# Case Study: A Three-Helix Minibinder on the F60 Surface of a Hydrolase

The target is L-2-amino-thiazoline-4-carboxylic acid hydrolase from Oscillospiraceae, possibly only one domain of it. The surface covered by the binder is mostly greasy, with a positive rim. At its centre lie the target's F60 and W61, flanked by P59 and L64. Nearby, A47, L51 and F53 form a second nonpolar patch. Around them sit the basic residues R50, K58, K63 and R67.

Target sequence: MGGSKNFHNGAGGTYDCIAIMSYYAVCRDVVSFRKIEEIEENLILPAFRRLRFVDINKPFWRKLMYRAFQNAEKQCAKWHDYEMHVAPYDKDKPIYYEFTACPAAEFAIKHGLTDIMPALCNVDFASMELLNARLVRKTTCSNGCKCDYSICGDRDDYLKEQPEYVDKAGFRRNT

The binder is a 74-residue minibinder with three helices. In the starting design, helix 1 laid V16, F20 and F24 over the patch around A47 and F53. Helix 2 placed I42, V45 and L46 against L64 and F60, while its S44 and D48 engaged R67, and D48 also paired with K63. The binder's F52, in a loop, covered P59, F60 and K63. Helix 3 added V57 and F61 on F60, with F61 also reaching W61.

Starting binder sequence: MKKKKKKLFRKLVKKVVELFAALFGFDDDDYDENAEIIVDQILSVLDDDDDFDLEEVEEGFKEGYKELSEILLE

The two are predicted to dock like this:
């Protein structure tokens, strides 16, 4: 789960993840992984479904997305919850940013809840698809050293070398 | 600098931002002020670079206005 794409979603996203993980912790005997996925999807995706007019294949929308991530980086520095780093914009490369610290992953590790983290992180792939984009992500803070996000339009040739798979733990990933 | 219709284009962008905010629960007390900030940020992207196809950008926001308005009508 990444930070907010605009100023008003960042802190809310962290609290929602913690709430979902707390629910899972209490109810894990009777609640399925798929049910947790549905809860997260129902929180995140409705807004993205109404943003299909955003097309990251087009230069303006891609630059706007970069600027949204740049602003998110400033907010993360201010609030000290995520450690977010956005690479300089290059119109000929995917937008790149990473989280080197993620409060949701820290909470999951501390409380023995990492088995549910794929349900919270995988939604990022679907949200990008709704913007006519694709996410390339190899790890997260819960299954590696960082969350590494590369985002391009869904028709970009970059994607030809970025096969997806689902790992043993359930994370949707690129190689 | 983008000259004519810039005032009308700003209004279109603002309508899209306000509809999205209203539909998805961004209706706190300072939502109008936040919408102006978001609109300014969006328009500043147009000022960063001369390479954007302005008709393409406007069509995108018109599509957004249509999409979001239809949700309000159910």
């Amino acid at each position: 789960m990444g930070g907010s794409k605009n100023f008003h979603n960042g802190a809310g996203g962290t609290y929602d993840c913690i709430a979902i993980m707390s629910y899972y912790a209490v109810c894990r005997d009777v609640v399925s992984f798929r049910k947790i996925e549905e809860i997260e999807e129902n929180l995140i995706l409705p807004a993205f479904r109404r943003l299909r007019f955003v097309d990251i294949n087009k230069p303006f929308w891609r630059k706007l997305m970069y600027r949204a991530f740049q602003n998110a980086e400033k907010q993360c520095a201010k609030w000290h919850d995520y450690e977010m780093h956005v690479a300089p914009y290059d119109k000929d490369k995917p937008i790149y940013y990473e989280f080197t610290a993620c409060p949701a992953a820290e909470f999951a590790i501390k409380h023995g809840l990492t088995d549910i983290m794929p349900a919270l992180c995988n939604v990022d792939f679907a949200s990008m698809e709704l913007l006519n984009a694709r996410l390339v992500r190899k790890t997260t803070c819960s299954n590696g050293c960082k969350c590494d996000y590369s985002i391009c339009g869904d028709r970009d040739d970059y994607l030809k070398e970025q096969p997806e798979y689902v790992d043993k733990a359930g994370f949707r990933r690129n190689t | 600098m983008k000259k004519k219709k810039k005032k009308l284009f700003r209004k279109l962008v603002k309508k899209v931002v306000e509809l999205f905010a209203a539909l998805f629960g961004f209706d706190d007390d300072d939502y109008d002020e936040n919408a102006e900030i978001i609109v300014d940020q969006i328009l500043s992207v147009l000022d960063d670079d001369d390479d954007f196809d302005l008709e393409e950008v406007e069509e995108g926001f018109k599509e957004g206005y249509k999409e979001l308005s239809e949700i309000l009508l159910e």

The structures and the effects on binding described here all come from computation; they are reasonable guesses, and none has been measured. Each mutant is compared with the current lead, the best design up to that point, which at first is the starting design.

## 1. G64->Y, helix 3

This edit replaced the binder's G64, the smallest residue, with a large aromatic one. The mutant was expected to be a much weaker binder than the current lead, which stayed unchanged. G64 had made only marginal contact with the target's F53. With Y64, the model could not place the binder on the target with any confidence, so the new side chain has no dependable contacts to describe. A likely reason is bulk: a tyrosine may need more room than this close-fitting spot offers.

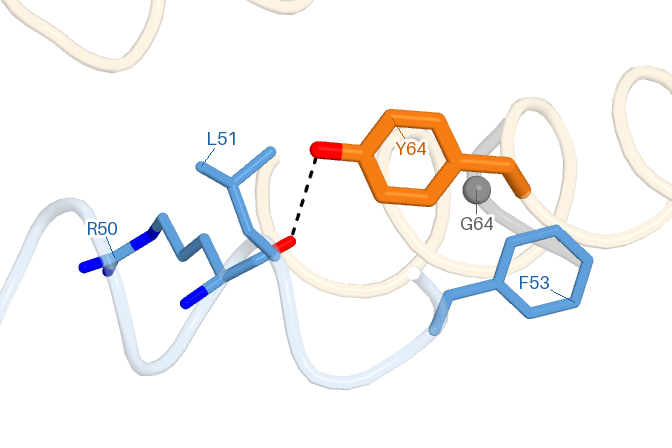
Close-up of G64->Y, with the old side chain in gray, the new one in orange and the target's R50, L51 and F53 in blue. The close-ups each come from a single predicted structure, whose polar contacts are dashed; a bond that most other predictions lack is treated as absent in the text.

## 2. L68->D, helix 3

Here a nonpolar leucine of the binder became a negatively charged aspartate. The prediction was a much weaker binder, and the edit was dropped. L68 had only grazed the target's R50, and on charge alone an aspartate near an arginine might look attractive. Yet the mutant gave no reliable placement, so no salt bridge can be claimed. The loss perhaps reflects the cost of putting a charge where a greasy side chain had been.

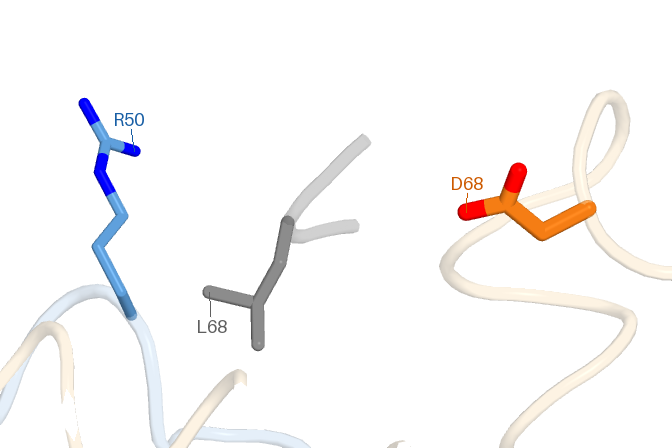
Close-up of L68->D laid onto the earlier design's pose, with the target's R50.

## 3. I71->Q, helix 3

Near the end of the same helix, I71 was exchanged for glutamine, which is polar but uncharged. The mutant was expected to bind about as well as the current lead, so I71 was kept. The isoleucine had packed against the target's R50. Q71 still lay against that arginine and added a hydrogen bond to it, while the binder's L68 moved into firmer contact with R50. The new polar contact may simply have offset the loss of nonpolar surface.

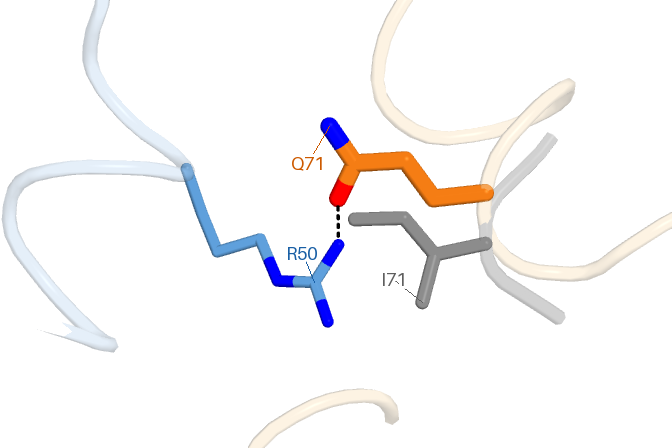
Close-up of I71->Q, with the target's R50.

## 4. F26->V, loop after helix 1

The edit trimmed a loop phenylalanine of the binder to valine. No real change in binding was predicted, and F26 stayed in the lead. Neither side chain had a lasting contact with the target, which fits the flat result: at this position there was little interface to lose.

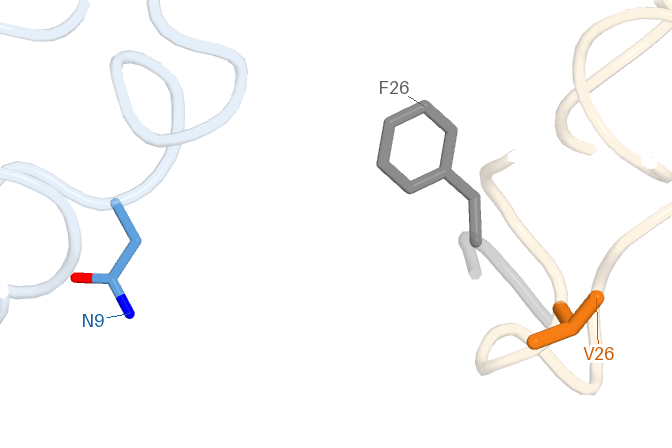
Close-up of F26->V, with the target's N9.

## 5. F20->H, helix 1

In this mutant the binder's F20, which lay on the target's A47 and L51, became histidine. It was expected to be roughly the equal of the current lead, and the edit was not carried forward. H20 kept its contact with L51 and exchanged the packing on A47 for a hydrogen bond to that residue's backbone. Histidine is also a flat aromatic ring, but a more polar one, so a polar contact gained may have balanced greasy contact lost.

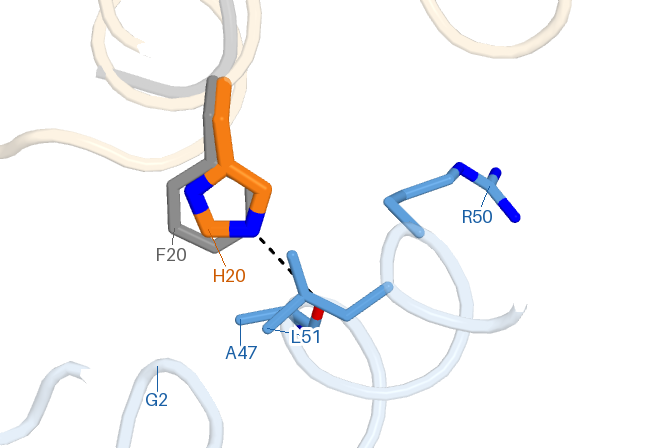
Close-up of F20->H, with the target's G2, A47, R50 and L51.

## 6. V57->I, helix 3

This was a conservative edit, adding one carbon to a nonpolar side chain. The computed binding was about level with the lead's, and V57 remained. Before and after, the residue packed on the target's F60. The extra carbon reached no new target residue, which is consistent with the lack of change.

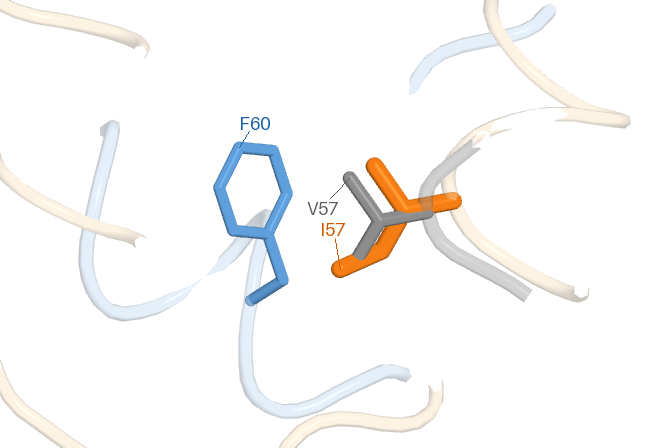
Close-up of V57->I, with the target's F60.

## 7. Q41->F, helix 2

The binder's Q41, a polar residue, was replaced by phenylalanine. The mutant was expected to be a stronger binder than the current lead and took its place, so F41 is present in every later mutant. Q41 had rested on the target's F7. F41 instead packed on L64, R67 and A68, joining the surface already used by I42 and V45. The probable gain is nonpolar: a large aromatic ring suits L64 and A68 better than an amide does, and it can also lie against the carbon chain of R67.

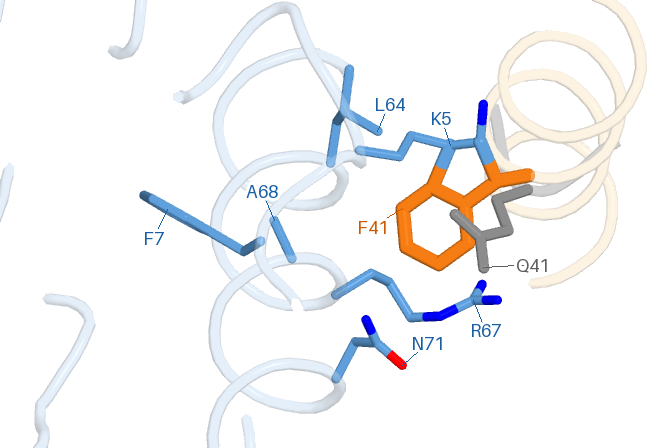
Close-up of Q41->F, with the target's K5, F7, L64, R67, A68 and N71.

## 8. V39->A, helix 2

Two positions before the new F41, the edit cut a valine down to alanine. A much weaker binder was predicted, and V39 was retained. Neither side chain had a steady contact with the target, so the cause is not visible at the position itself. Elsewhere, the binder's D48 lost its salt bridge with K63, while E56 gained one with K58. That exchange does not clearly account for so large a drop. The smaller side chain may have weakened packing within the binder, though the contacts do not show it.

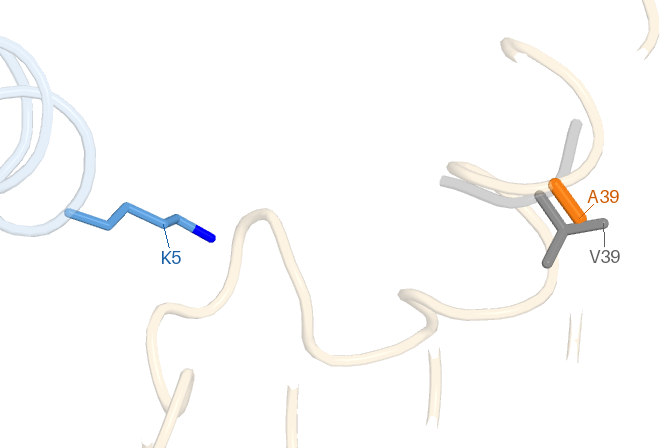
Close-up of V39->A, with the target's K5.

## 9. V45->Y, helix 2

V45 sat in the thick of the interface, touching the target's F60, K63, L64 and R67, and this edit made it a tyrosine. The mutant was expected to be a far weaker binder, and the lead was unchanged. No trustworthy placement emerged for Y45. Valine is compact and already met four target residues, so the much larger tyrosine probably could not be fitted without disturbing them.

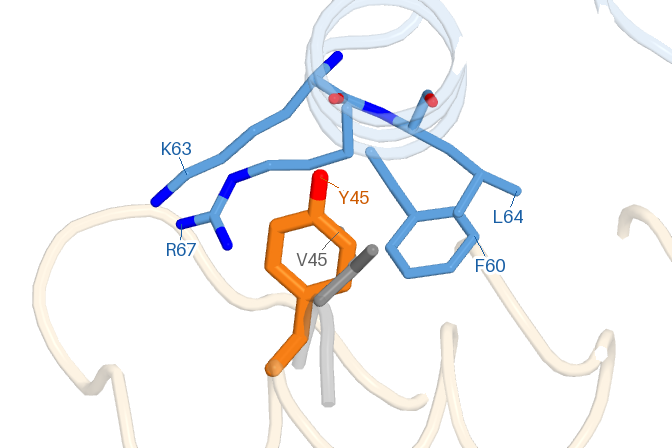
Close-up of V45->Y, with the target's F60, K63, L64 and R67.

## 10. I38->Q, helix 2

A nonpolar isoleucine of the binder gave way to polar glutamine. Predicted binding was essentially unchanged, and I38 was kept. Neither residue held a steady contact with the target. There were small shifts elsewhere: the binder's F26 came to rest on K5, while F20 let go of R50. One contact gained and one lost agree with a neutral result, but do not prove its cause.

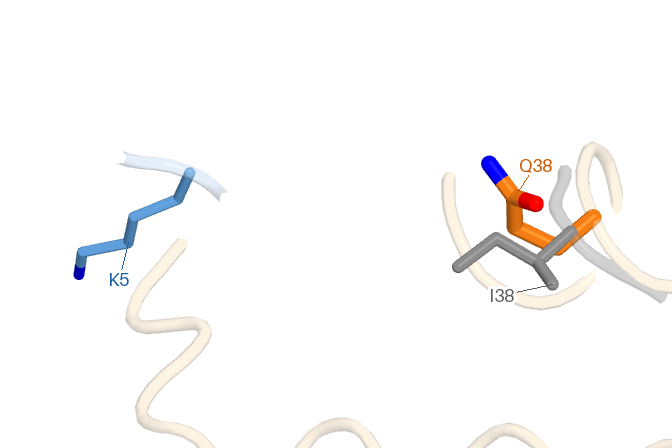
Close-up of I38->Q, with the target's K5.

## 11. L23->F, helix 1

This edit enlarged a leucine of the binder to phenylalanine. The result was expected to be on a par with the current lead, and L23 stayed. Both side chains packed on the target's R50, and D48 additionally came to lie against K63. Either nonpolar side chain seems able to cover the arginine, so the added size brought no evident benefit.

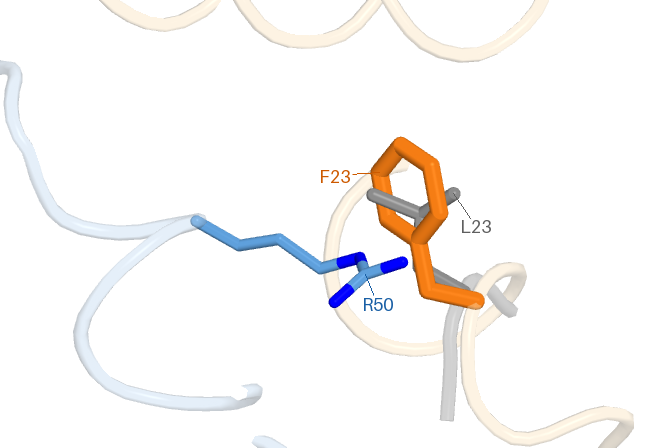
Close-up of L23->F, with the target's R50.

## 12. L46->A, helix 2

Here L46, which packed on the target's F60, was shortened to alanine. The mutant was predicted to bind much more weakly, and the edit was discarded. The model had no confident placement for it. Alanine offers far less nonpolar surface than leucine, so cover over F60 was probably lost.

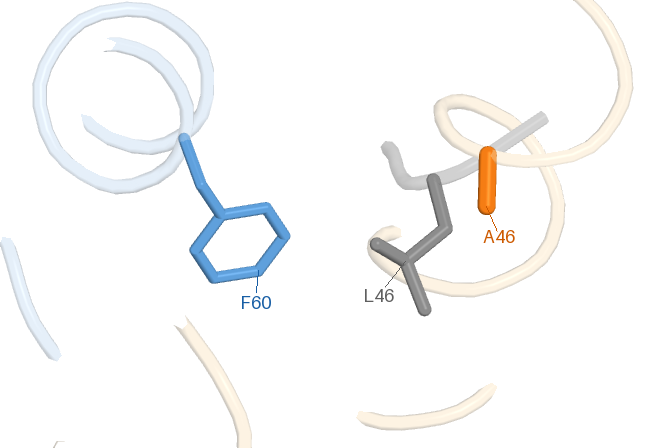
Close-up of L46->A laid onto the earlier design's pose, with the target's F60.

## 13. F61->Y, helix 3

The edit added a single hydroxyl group to F61, the binder residue that lay on the target's F60 and W61. Even so, the mutant was expected to be a much weaker binder than the lead, which kept F61. Its placement could not be predicted with confidence. Tyrosine keeps the aromatic ring, so the added polar group is the likeliest source of trouble in such greasy surroundings.

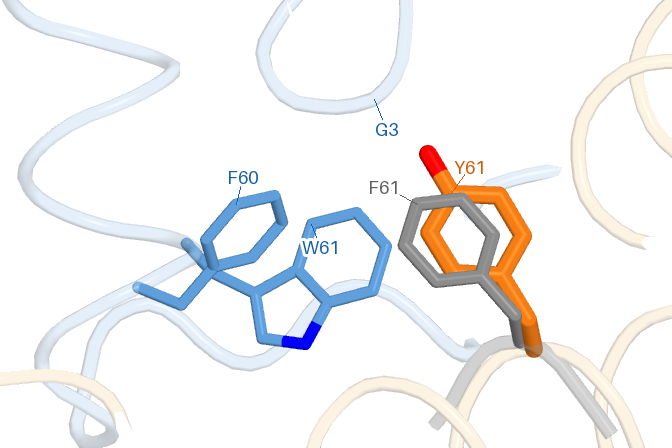
Close-up of F61->Y laid onto the earlier design's pose, with the target's G3, F60 and W61.

## 14. L46->E, helix 2

Position 46 was edited again, this time from leucine to negatively charged glutamate. This mutant, too, was expected to be far weaker, and L46 remained. Once more no dependable placement was found. Glutamate is longer than alanine but carries a charge, which is poorly matched to the nonpolar ring of F60. Taken together, the two mutants suggest that this position needs a side chain both sizeable and greasy.

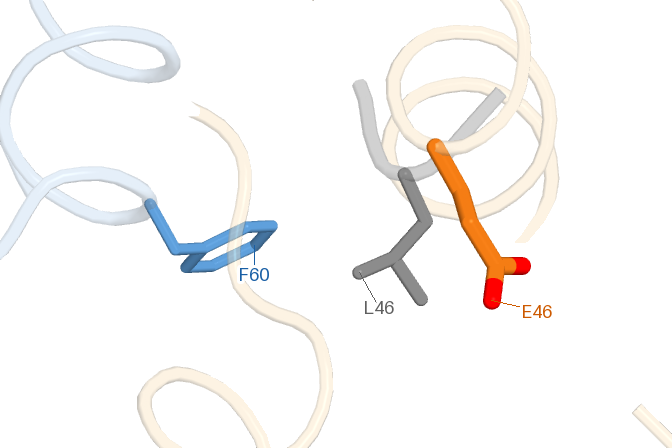
Close-up of L46->E laid onto the earlier design's pose, with the target's F60.

## 15. F24->V, helix 1

The binder's F24, which packed on the target's P46, A47 and R50, was reduced to valine. The mutant was expected to be a stronger binder than the current lead and replaced it, so V24 was carried forward alongside F41. V24 touched only A47. Fewer contacts do not explain a gain; perhaps the smaller side chain simply fits better beside the small A47.

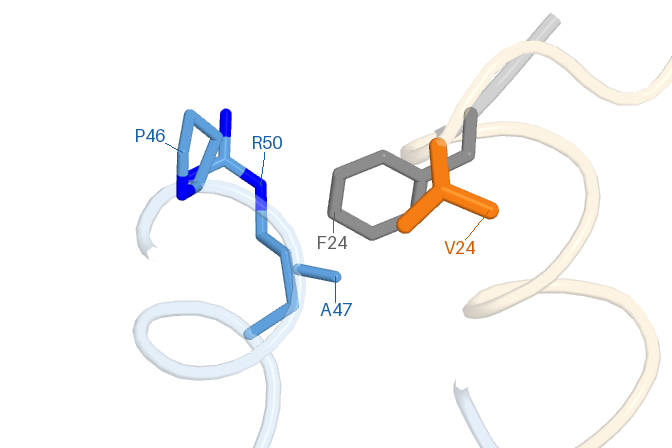
Close-up of F24->V, with the target's P46, A47 and R50.

## 16. Y31->V, helix 2

At the start of helix 2, a tyrosine became valine. The computed binding barely differed from that of the current lead, and Y31 stayed. Neither side chain had a steady contact with the target, so a neutral outcome is unsurprising.

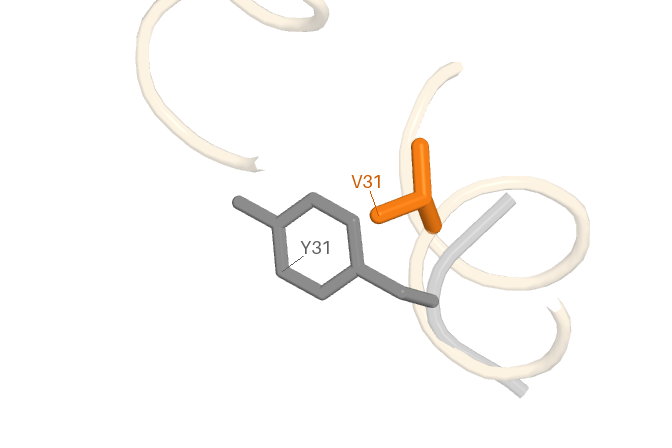
Close-up of Y31->V, with no target residue close enough to be drawn.

## 17. F61->I, helix 3

F61 was edited a second time, now to isoleucine, which is nonpolar but has no ring. A much weaker binder was predicted, and the edit was not kept. As with tyrosine at this position, the model reached no confident placement. The loss of the aromatic face toward the target's F60 and W61 is a plausible reason.

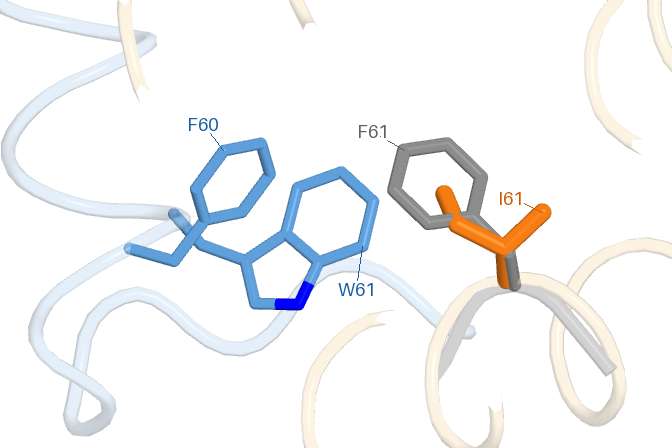
Close-up of F61->I laid onto the earlier design's pose, with the target's F60 and W61.

## The final design

The overall best design is the lead set by the fifteenth mutant. It differs from the start by two edits, Q41->F and F24->V, and is expected to be a stronger binder than the starting design.

Final binder sequence: MKKKKKKLFRKLVKKVVELFAALVGFDDDDYDENAEIIVDFILSVLDDDDDFDLEEVEEGFKEGYKELSEILLE

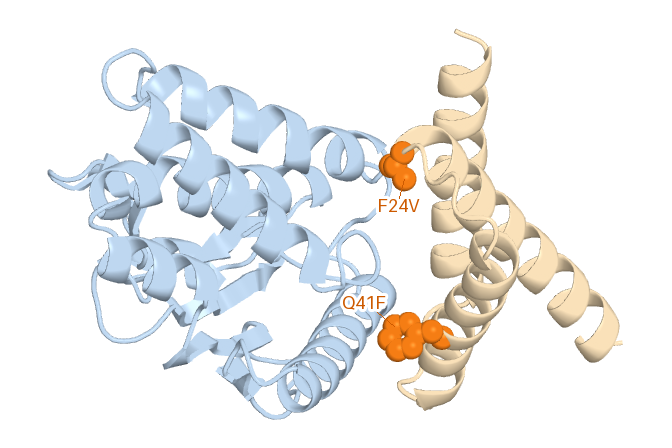
The whole final complex, with the target in pale blue, the binder in pale orange and the side chains that differ from the start as orange spheres.

## What this target wants from a binder

The predictions favor a greasy centre built around the target's F60. Position 61 calls for phenylalanine: both an added hydroxyl and the loss of the ring were predicted to be very costly. Position 46 favors leucine over alanine or glutamate, and position 45 favors compact valine over tyrosine. At position 57, valine and isoleucine appear interchangeable.

Next to this centre, an aromatic residue at position 41 is favored over glutamine, covering L64, R67 and A68. At position 24, valine is favored over phenylalanine, for reasons the contacts leave open. Around R50 the choice looks looser, since positions 23 and 71 each accepted a second side chain without predicted loss, as did position 20 beside A47 and L51. Acidic D48, paired with K63 and R67, suits the positive rim, though it was never edited itself.

The predictions advise against bulk at position 64 and a negative charge at position 68, even with R50 close by. They also warn against judging a residue by its target contacts alone: positions 26, 31 and 38 tolerated the one edit tried at each, but trimming V39, equally out of contact, was predicted to be very damaging.